Mutating a nanobody against an Oceanibaculum DUF3168 domain-containing protein

The target, a DUF3168 domain-containing protein from Oceanibaculum: MEQALAAWLLAQLPVAAILGARLYPLVLPQEGQLPAATYQRIGADIEYDLDGPAGLERPLVQIDCWGSSFADARGLAGAIRDALHGYAGPMGDVTVQRIIIEREADEYEAETQLYRCGADYRISVST

The starting nanobody (both chains are numbered sequentially): EVQLVESGGGLVQAGGSLRLSCVASGIDISDNITAWYRQPPGNERDWVATIYDASTYYADSVKGRFTVSRDNAKNTLYLQMNSLEPEDTATYYCWDNDYDIWGQGTLVTVSS

This is the structural model for those sequences.
Amino acid sequence: MEQALAAWLLAQLPVAAILGARLYPLVLPQEGQLPAATYQRIGADIEYDLDGPAGLERPLVQIDCWGSSFADARGLAGAIRDALHGYAGPMGDVTVQRIIIEREADEYEAETQLYRCGADYRISVST
Amino acid sequence: EVQLVESGGGLVQAGGSLRLSCVASGIDISDNITAWYRQPPGNERDWVATIYDASTYYADSVKGRFTVSRDNAKNTLYLQMNSLEPEDTATYYCWDNDYDIWGQGTLVTVSS
């Protein structure tokens, strides 16, 4: 799911205009250009019934936007949010039913000396 | 050693076709997000096309003319370019998202 989301985001022009190819799984590369984003699957809810999985999954994907300033990190996070908010339709080989933001958090990360604007997206998909 | 190697670039007249190849070695690209980018002379690198699994995505400027595909058995990414225009002149790069690696590029020149 998270790779299908990443491929889809790279193709969204308002996002691509800011992000370019700087969307990375899990961790930022050392000395990479900013702003950039990381993506990570951090969980999933799988619906079950008496016949096994109900064919609906709700993966949770964390997207962190990183910038040397808060404005840069927030600007990228906003573009990604605008692309994902309210989207329903095809995404790779699955159909997205809805996307909601379960959590947002902004912070300064002292180890990297970067601003991080993070969001957890709950994505309901039919398989 | 992990690398991506592009080939198939060259000089072509407007309206012509080329097929670019990107052979991956040291990694398996079958399940990865892979893409083509291009850098026109004196300009920034622009996104062209992305493939992940069975899904393909294209920049508006190339839709209907370019086709991205992948042969998993050959570990090779392709870009079929039809109806080429002088504005398609650029160095074309392939990219793998999972490893964040780029090829060295192949030059495509479209003459009018």

Every structure here, and every gain, loss or lack of change in binding, is computed rather than measured.

Q: With the starting nanobody as the template, meaning the best design so far, what does D31E+Y52W+S55G+N97H do?

A: It is predicted to bind far worse. In the template, D31 grazes target Q3, Y52 packs on a target helix, S55 hydrogen-bonds to target G92, and N97 to target L23 and Y39. The mutant cannot be placed reliably on the target, and no single mutation can be blamed.

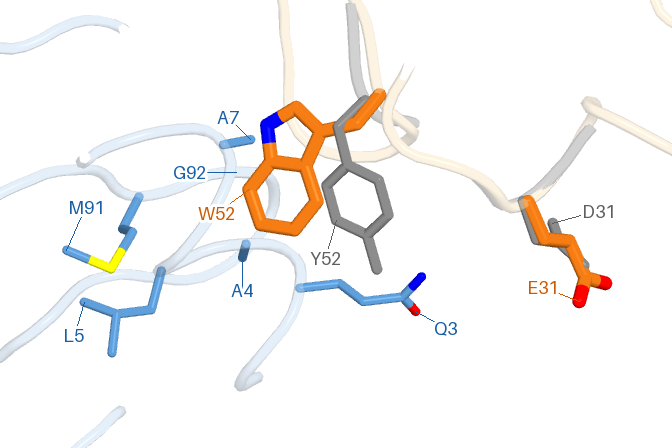
Y52W and D31E on the template's pose near target Q3, A4, A7 and G92, with old side chains gray, new ones orange and target residues blue. In every panel, a dashed line is a polar contact in that particular model; some don't hold up in repeat predictions, and the text doesn't count them.

Q: How does I33L+Y52G+S55M+D98Q compare with the template?

A: These mutations are predicted to impair binding severely. Binder I33 in CDR1 and Y52 in CDR2 cover target Q3, A4, A6 and A7, while S55 and D98 hydrogen-bond to target G92 and Q3, respectively. Losing the ring at 52 may matter, but there is no dependable pose to check.

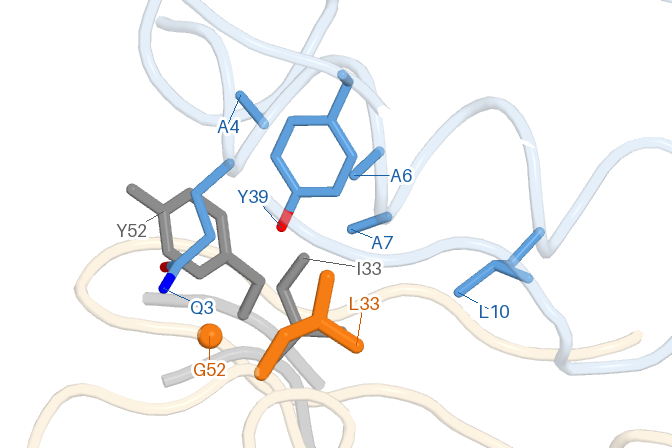
I33L and Y52G beside target Q3, A4, A6 and A7.

Q: What about S55L alone?

A: The design is predicted to bind much worse, and its pose is uncertain. Leucine lacks the hydroxyl that lets this CDR2 serine bond to the backbone of target G92. That loss or the added bulk could be responsible in this template.

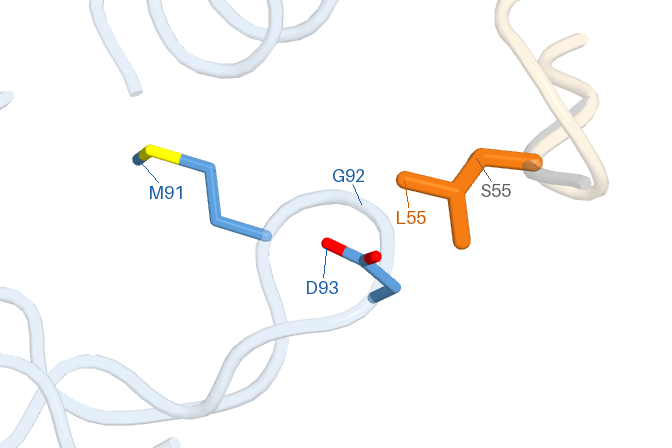
S55L laid onto the template's pose by target M91, G92 and D93.

Q: What follows from D31S+Y52F+S55P+D98N?

A: Binding is predicted to be worse. F52 keeps the packing on target Q3, A4 and A7, and S31 still only brushes Q3. P55 rests against target G92 without the hydrogen bond, and N98 gives up the bond to target Q3. The two lost bonds are plausible causes, though neither is isolated.

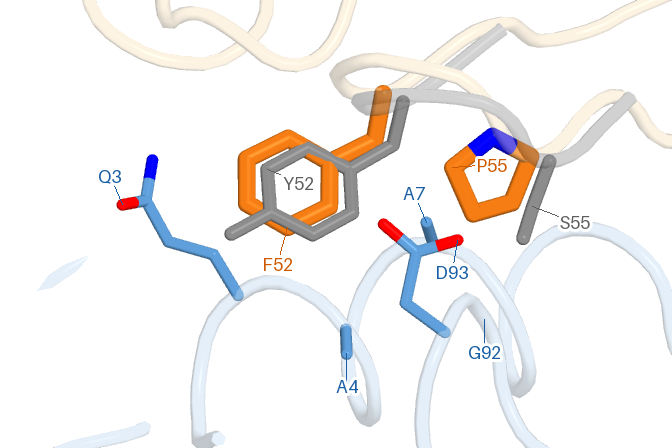
Y52F and S55P with target Q3, A4, A7, G92 and D93.

Q: How does Y52E fare?

A: It is predicted to impair binding. Glutamate still lies against target Q3, A4 and A7 and adds a hydrogen bond to Q3, but binder D98 loses its own bond to that residue. One bond replaces another, and a charged side chain probably covers two alanines less well than a ring.

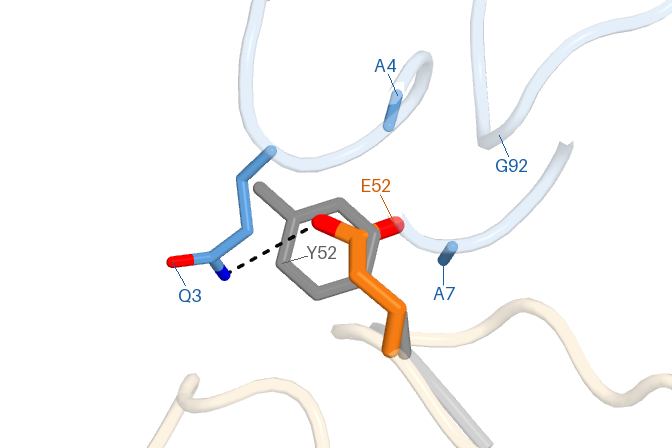
Y52E near target Q3, A4, A7 and G92.

Q: What is the effect of Y99N in CDR3?

A: This design is predicted to bind worse. Neither tyrosine nor asparagine touches the target consistently here, so the contacts do not explain the result.

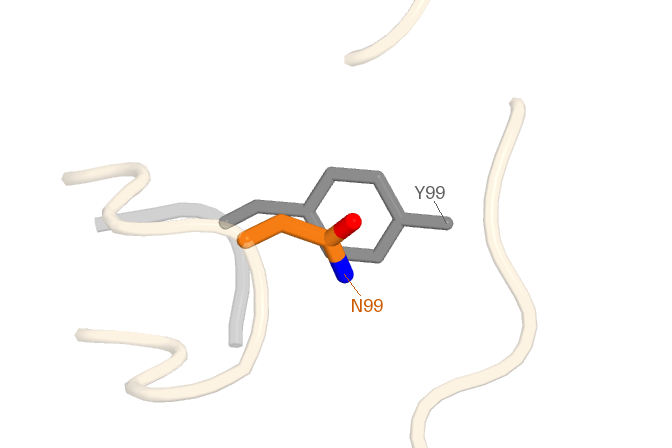
Y99N, with no target residue close enough to draw.

Q: And Y52Q?

A: Glutamine is predicted to impair binding greatly, leaving no trustworthy pose. Like glutamate, it removes the ring from target Q3, A4 and A7, which again suggests that this patch prefers an aromatic face. Why the neutral side chain does worse than the charged one is unclear.

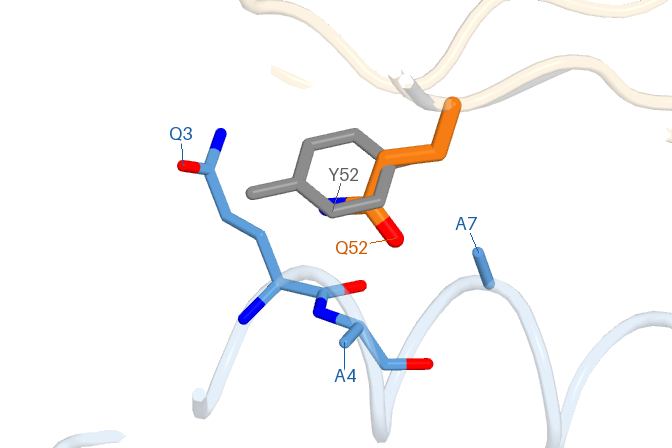
Y52Q on the template's pose beside target Q3, A4 and A7.

Q: What happens with Y52F+D53R+S55K+Y57L, all in CDR2?

A: The design is predicted to bind far worse. D53R removes a negative charge near target D93, but the set also replaces S55, bonded to target G92, and both tyrosines on the helix, including Y57 against target A7, W8 and A11. Without a reliable pose, the new contacts are unknown.

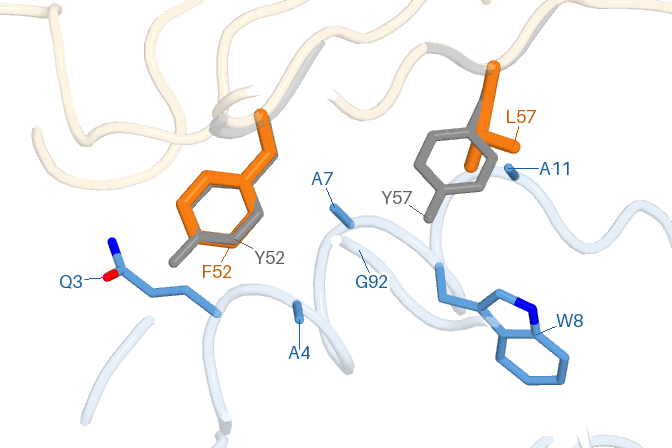
Y57L and Y52F on the template's pose with target Q3, A4, A7, W8 and A11.

Q: What does D100N do?

A: It is predicted to improve binding, and this design becomes the template. The CDR3 residue packs against target Y24 both before and after. Asparagine keeps roughly the shape of aspartate without the charge, so it may be less costly to shield from water beside an aromatic ring.

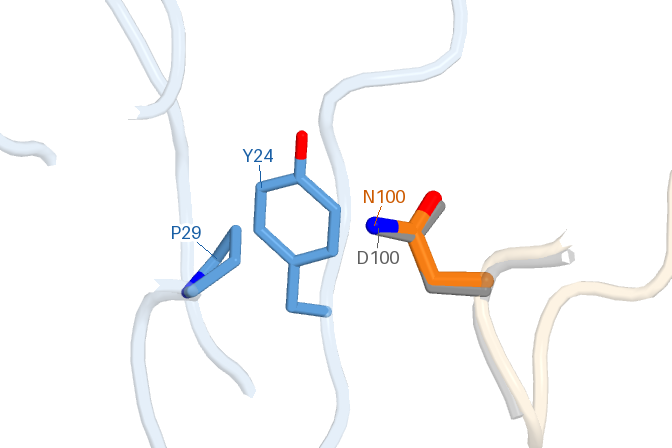
D100N next to target Y24 and P29.

Q: How does D53K compare with this template?

A: Predicted binding is about the same, so the mutation is not kept. Binder D53 sits near the like charge of target D93, whereas lysine packs against D93 and forms a salt bridge. The pairing looks attractive, but water often screens surface charges, which may explain the lack of benefit.

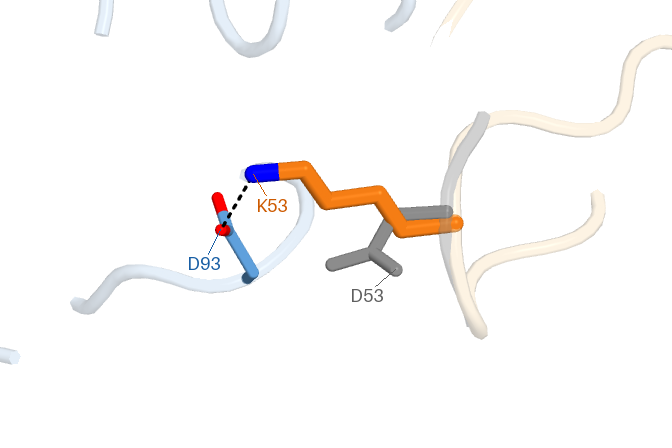
D53K beside target D93.

Q: What comes of W95I in CDR3?

A: It leaves predicted binding essentially unchanged, and the template stays. Tryptophan covers target L10 and A21, while the smaller isoleucine hardly reaches A21. Elsewhere, binder N97 loses its hydrogen bond to target Y39 but gains one to the A21 backbone, and the backbone of binder D31 bonds to target Q3. These changes may offset each other.

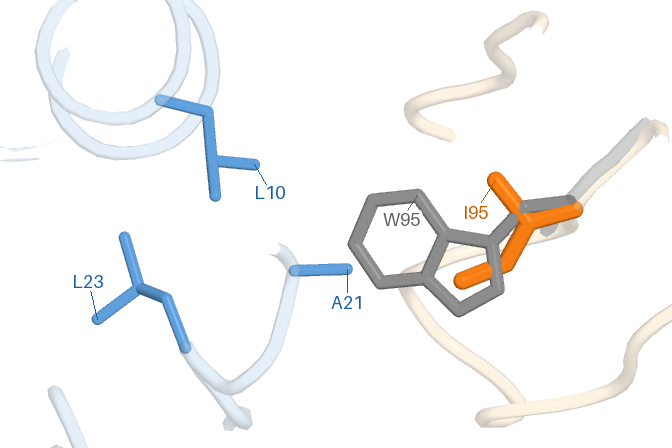
W95I with target L10, A21 and L23.

Q: How does D31S+I33F+Y57L+W95Y fare?

A: It is predicted to bind much worse, with no credible placement. Binder D31 is peripheral, but I33, Y57 and W95 together cover the target helix from Q3 to A11. Phenylalanine might crowd position 33, and both designs containing Y57L do badly, but neither mutation is tested alone.

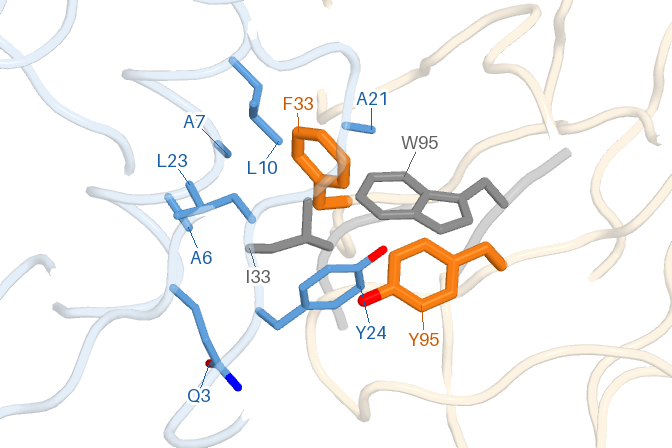
I33F and W95Y near target Q3, A6, A7, L10 and A21.

Q: What about N97H alone?

A: This design is predicted to bind better and becomes the template. In CDR3, histidine keeps both hydrogen bonds, to the target's L23 backbone and to Y39, and adds packing against Y39. Framework D60 also comes to rest on target L13. The gain plausibly comes from extra contact that sacrifices neither bond. N97H was also in the first design, so a poor combination can hide a useful mutation.

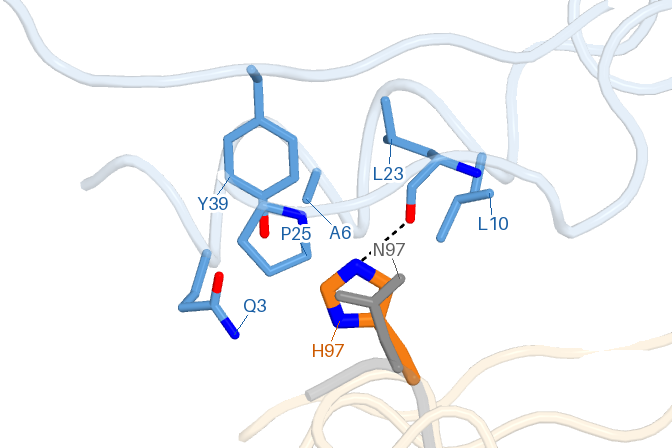
N97H among target L10, L23, P25 and Y39.

Q: What does S55A do?

A: It is predicted to be roughly neutral for binding and is not carried forward. In this template, binder S55 only skims target G92, without the earlier hydrogen bond, and alanine packs there. The hydroxyl now appears dispensable.

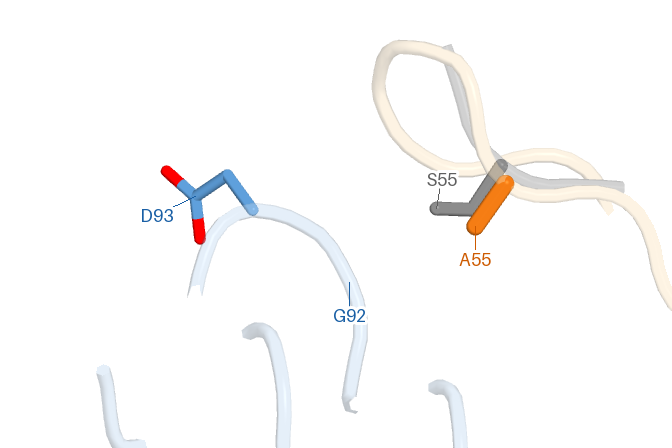
S55A by target G92 and D93.

Q: What is the effect of I33P?

A: Proline is predicted to impair binding drastically, and no reliable pose emerges. The CDR1 isoleucine fits against target Q3, A6 and A7. Proline offers less reach and restricts the backbone, so it may disturb both the packing and the nanobody's local shape.

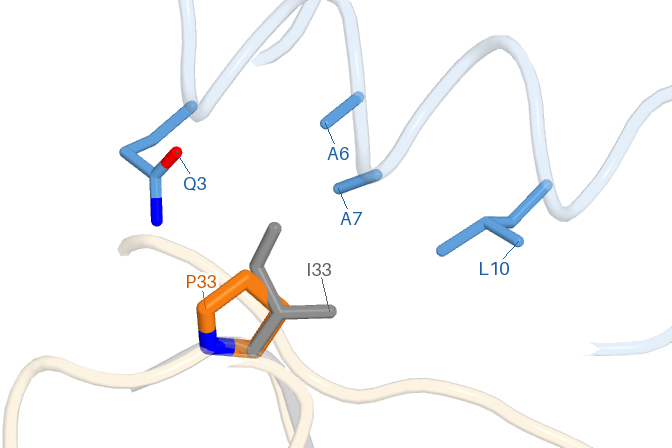
I33P on the template's pose near target Q3, A6, A7 and L10.

Q: What happens with T34N+D53K+S55I+Y99N?

A: Together they are predicted to improve binding, and all four enter the template. K53 replaces the like-charge pairing with a salt bridge to target D93, and I55 packs on target G92, which serine only skimmed. Positions 34 and 99 have no lasting target contact before or after.

The CDR2 contacts are a tempting explanation, but no one mutation can take the credit. In earlier templates, D53K alone is neutral, Y99N is unfavorable, and S55L, chemically close to S55I, is strongly unfavorable. Side-chain shape or the surrounding sequence may make the difference.

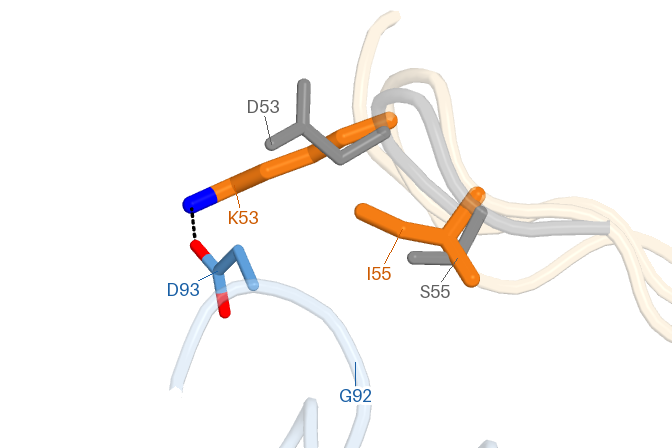
S55I and D53K beside target G92 and D93.

Q: How does Y52W+Y57H+H97M+D98Y compare?

A: It is predicted to bind far worse, so the template stands. The set replaces both tyrosines on the helix, with Y57 now also bonded to the target's G92 backbone. Methionine cannot reproduce the hydrogen bonds from H97 to target L23 and Y39, and D98Y puts the bond to target Q3 at risk. The pose is too uncertain to show what survives.

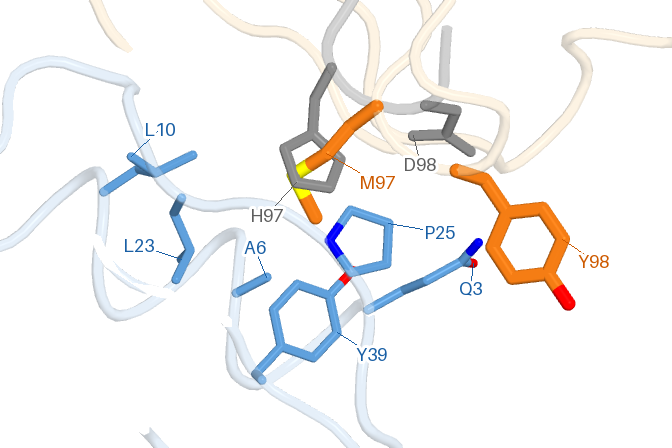
H97M and D98Y with target Q3, L23, P25 and Y39.

The best design overall carries T34N+D53K+S55I+N97H+Y99N+D100N and is predicted to bind far better than the starting nanobody: EVQLVESGGGLVQAGGSLRLSCVASGIDISDNINAWYRQPPGNERDWVATIYKAITYYADSVKGRFTVSRDNAKNTLYLQMNSLEPEDTATYYCWDHDNNIWGQGTLVTVSS

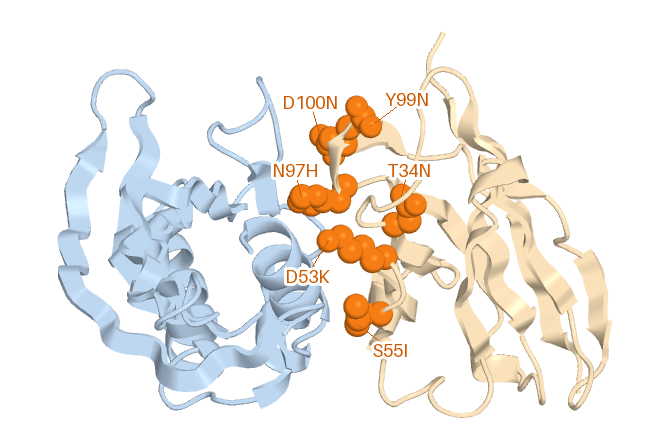
The whole final complex, with the target pale blue, the binder pale orange and side chains that differ from the start as orange spheres.

Against this target, the predictions favor hydrophobic and aromatic cover for the alanine-rich helix, supplied by binder I33, Y52 and Y57. Framework W47 and D60 extend the contact to target L13, while binder Y37, W95 and W102 meet target A21, with isoleucine tolerated at 95. In CDR3, they favor histidine at 97 to bond with target L23 and Y39, a neutral amide at 100 against target Y24, and retaining the bond from D98 to target Q3. Lysine at 53 and isoleucine at 55, facing target D93 and G92, are favored as part of the set with N34 and N99.

The predictions argue against proline at 33, glutamate or glutamine at 52, S55L or Y99N alone in the starting sequence, and replacing several of the helix-covering residues at once.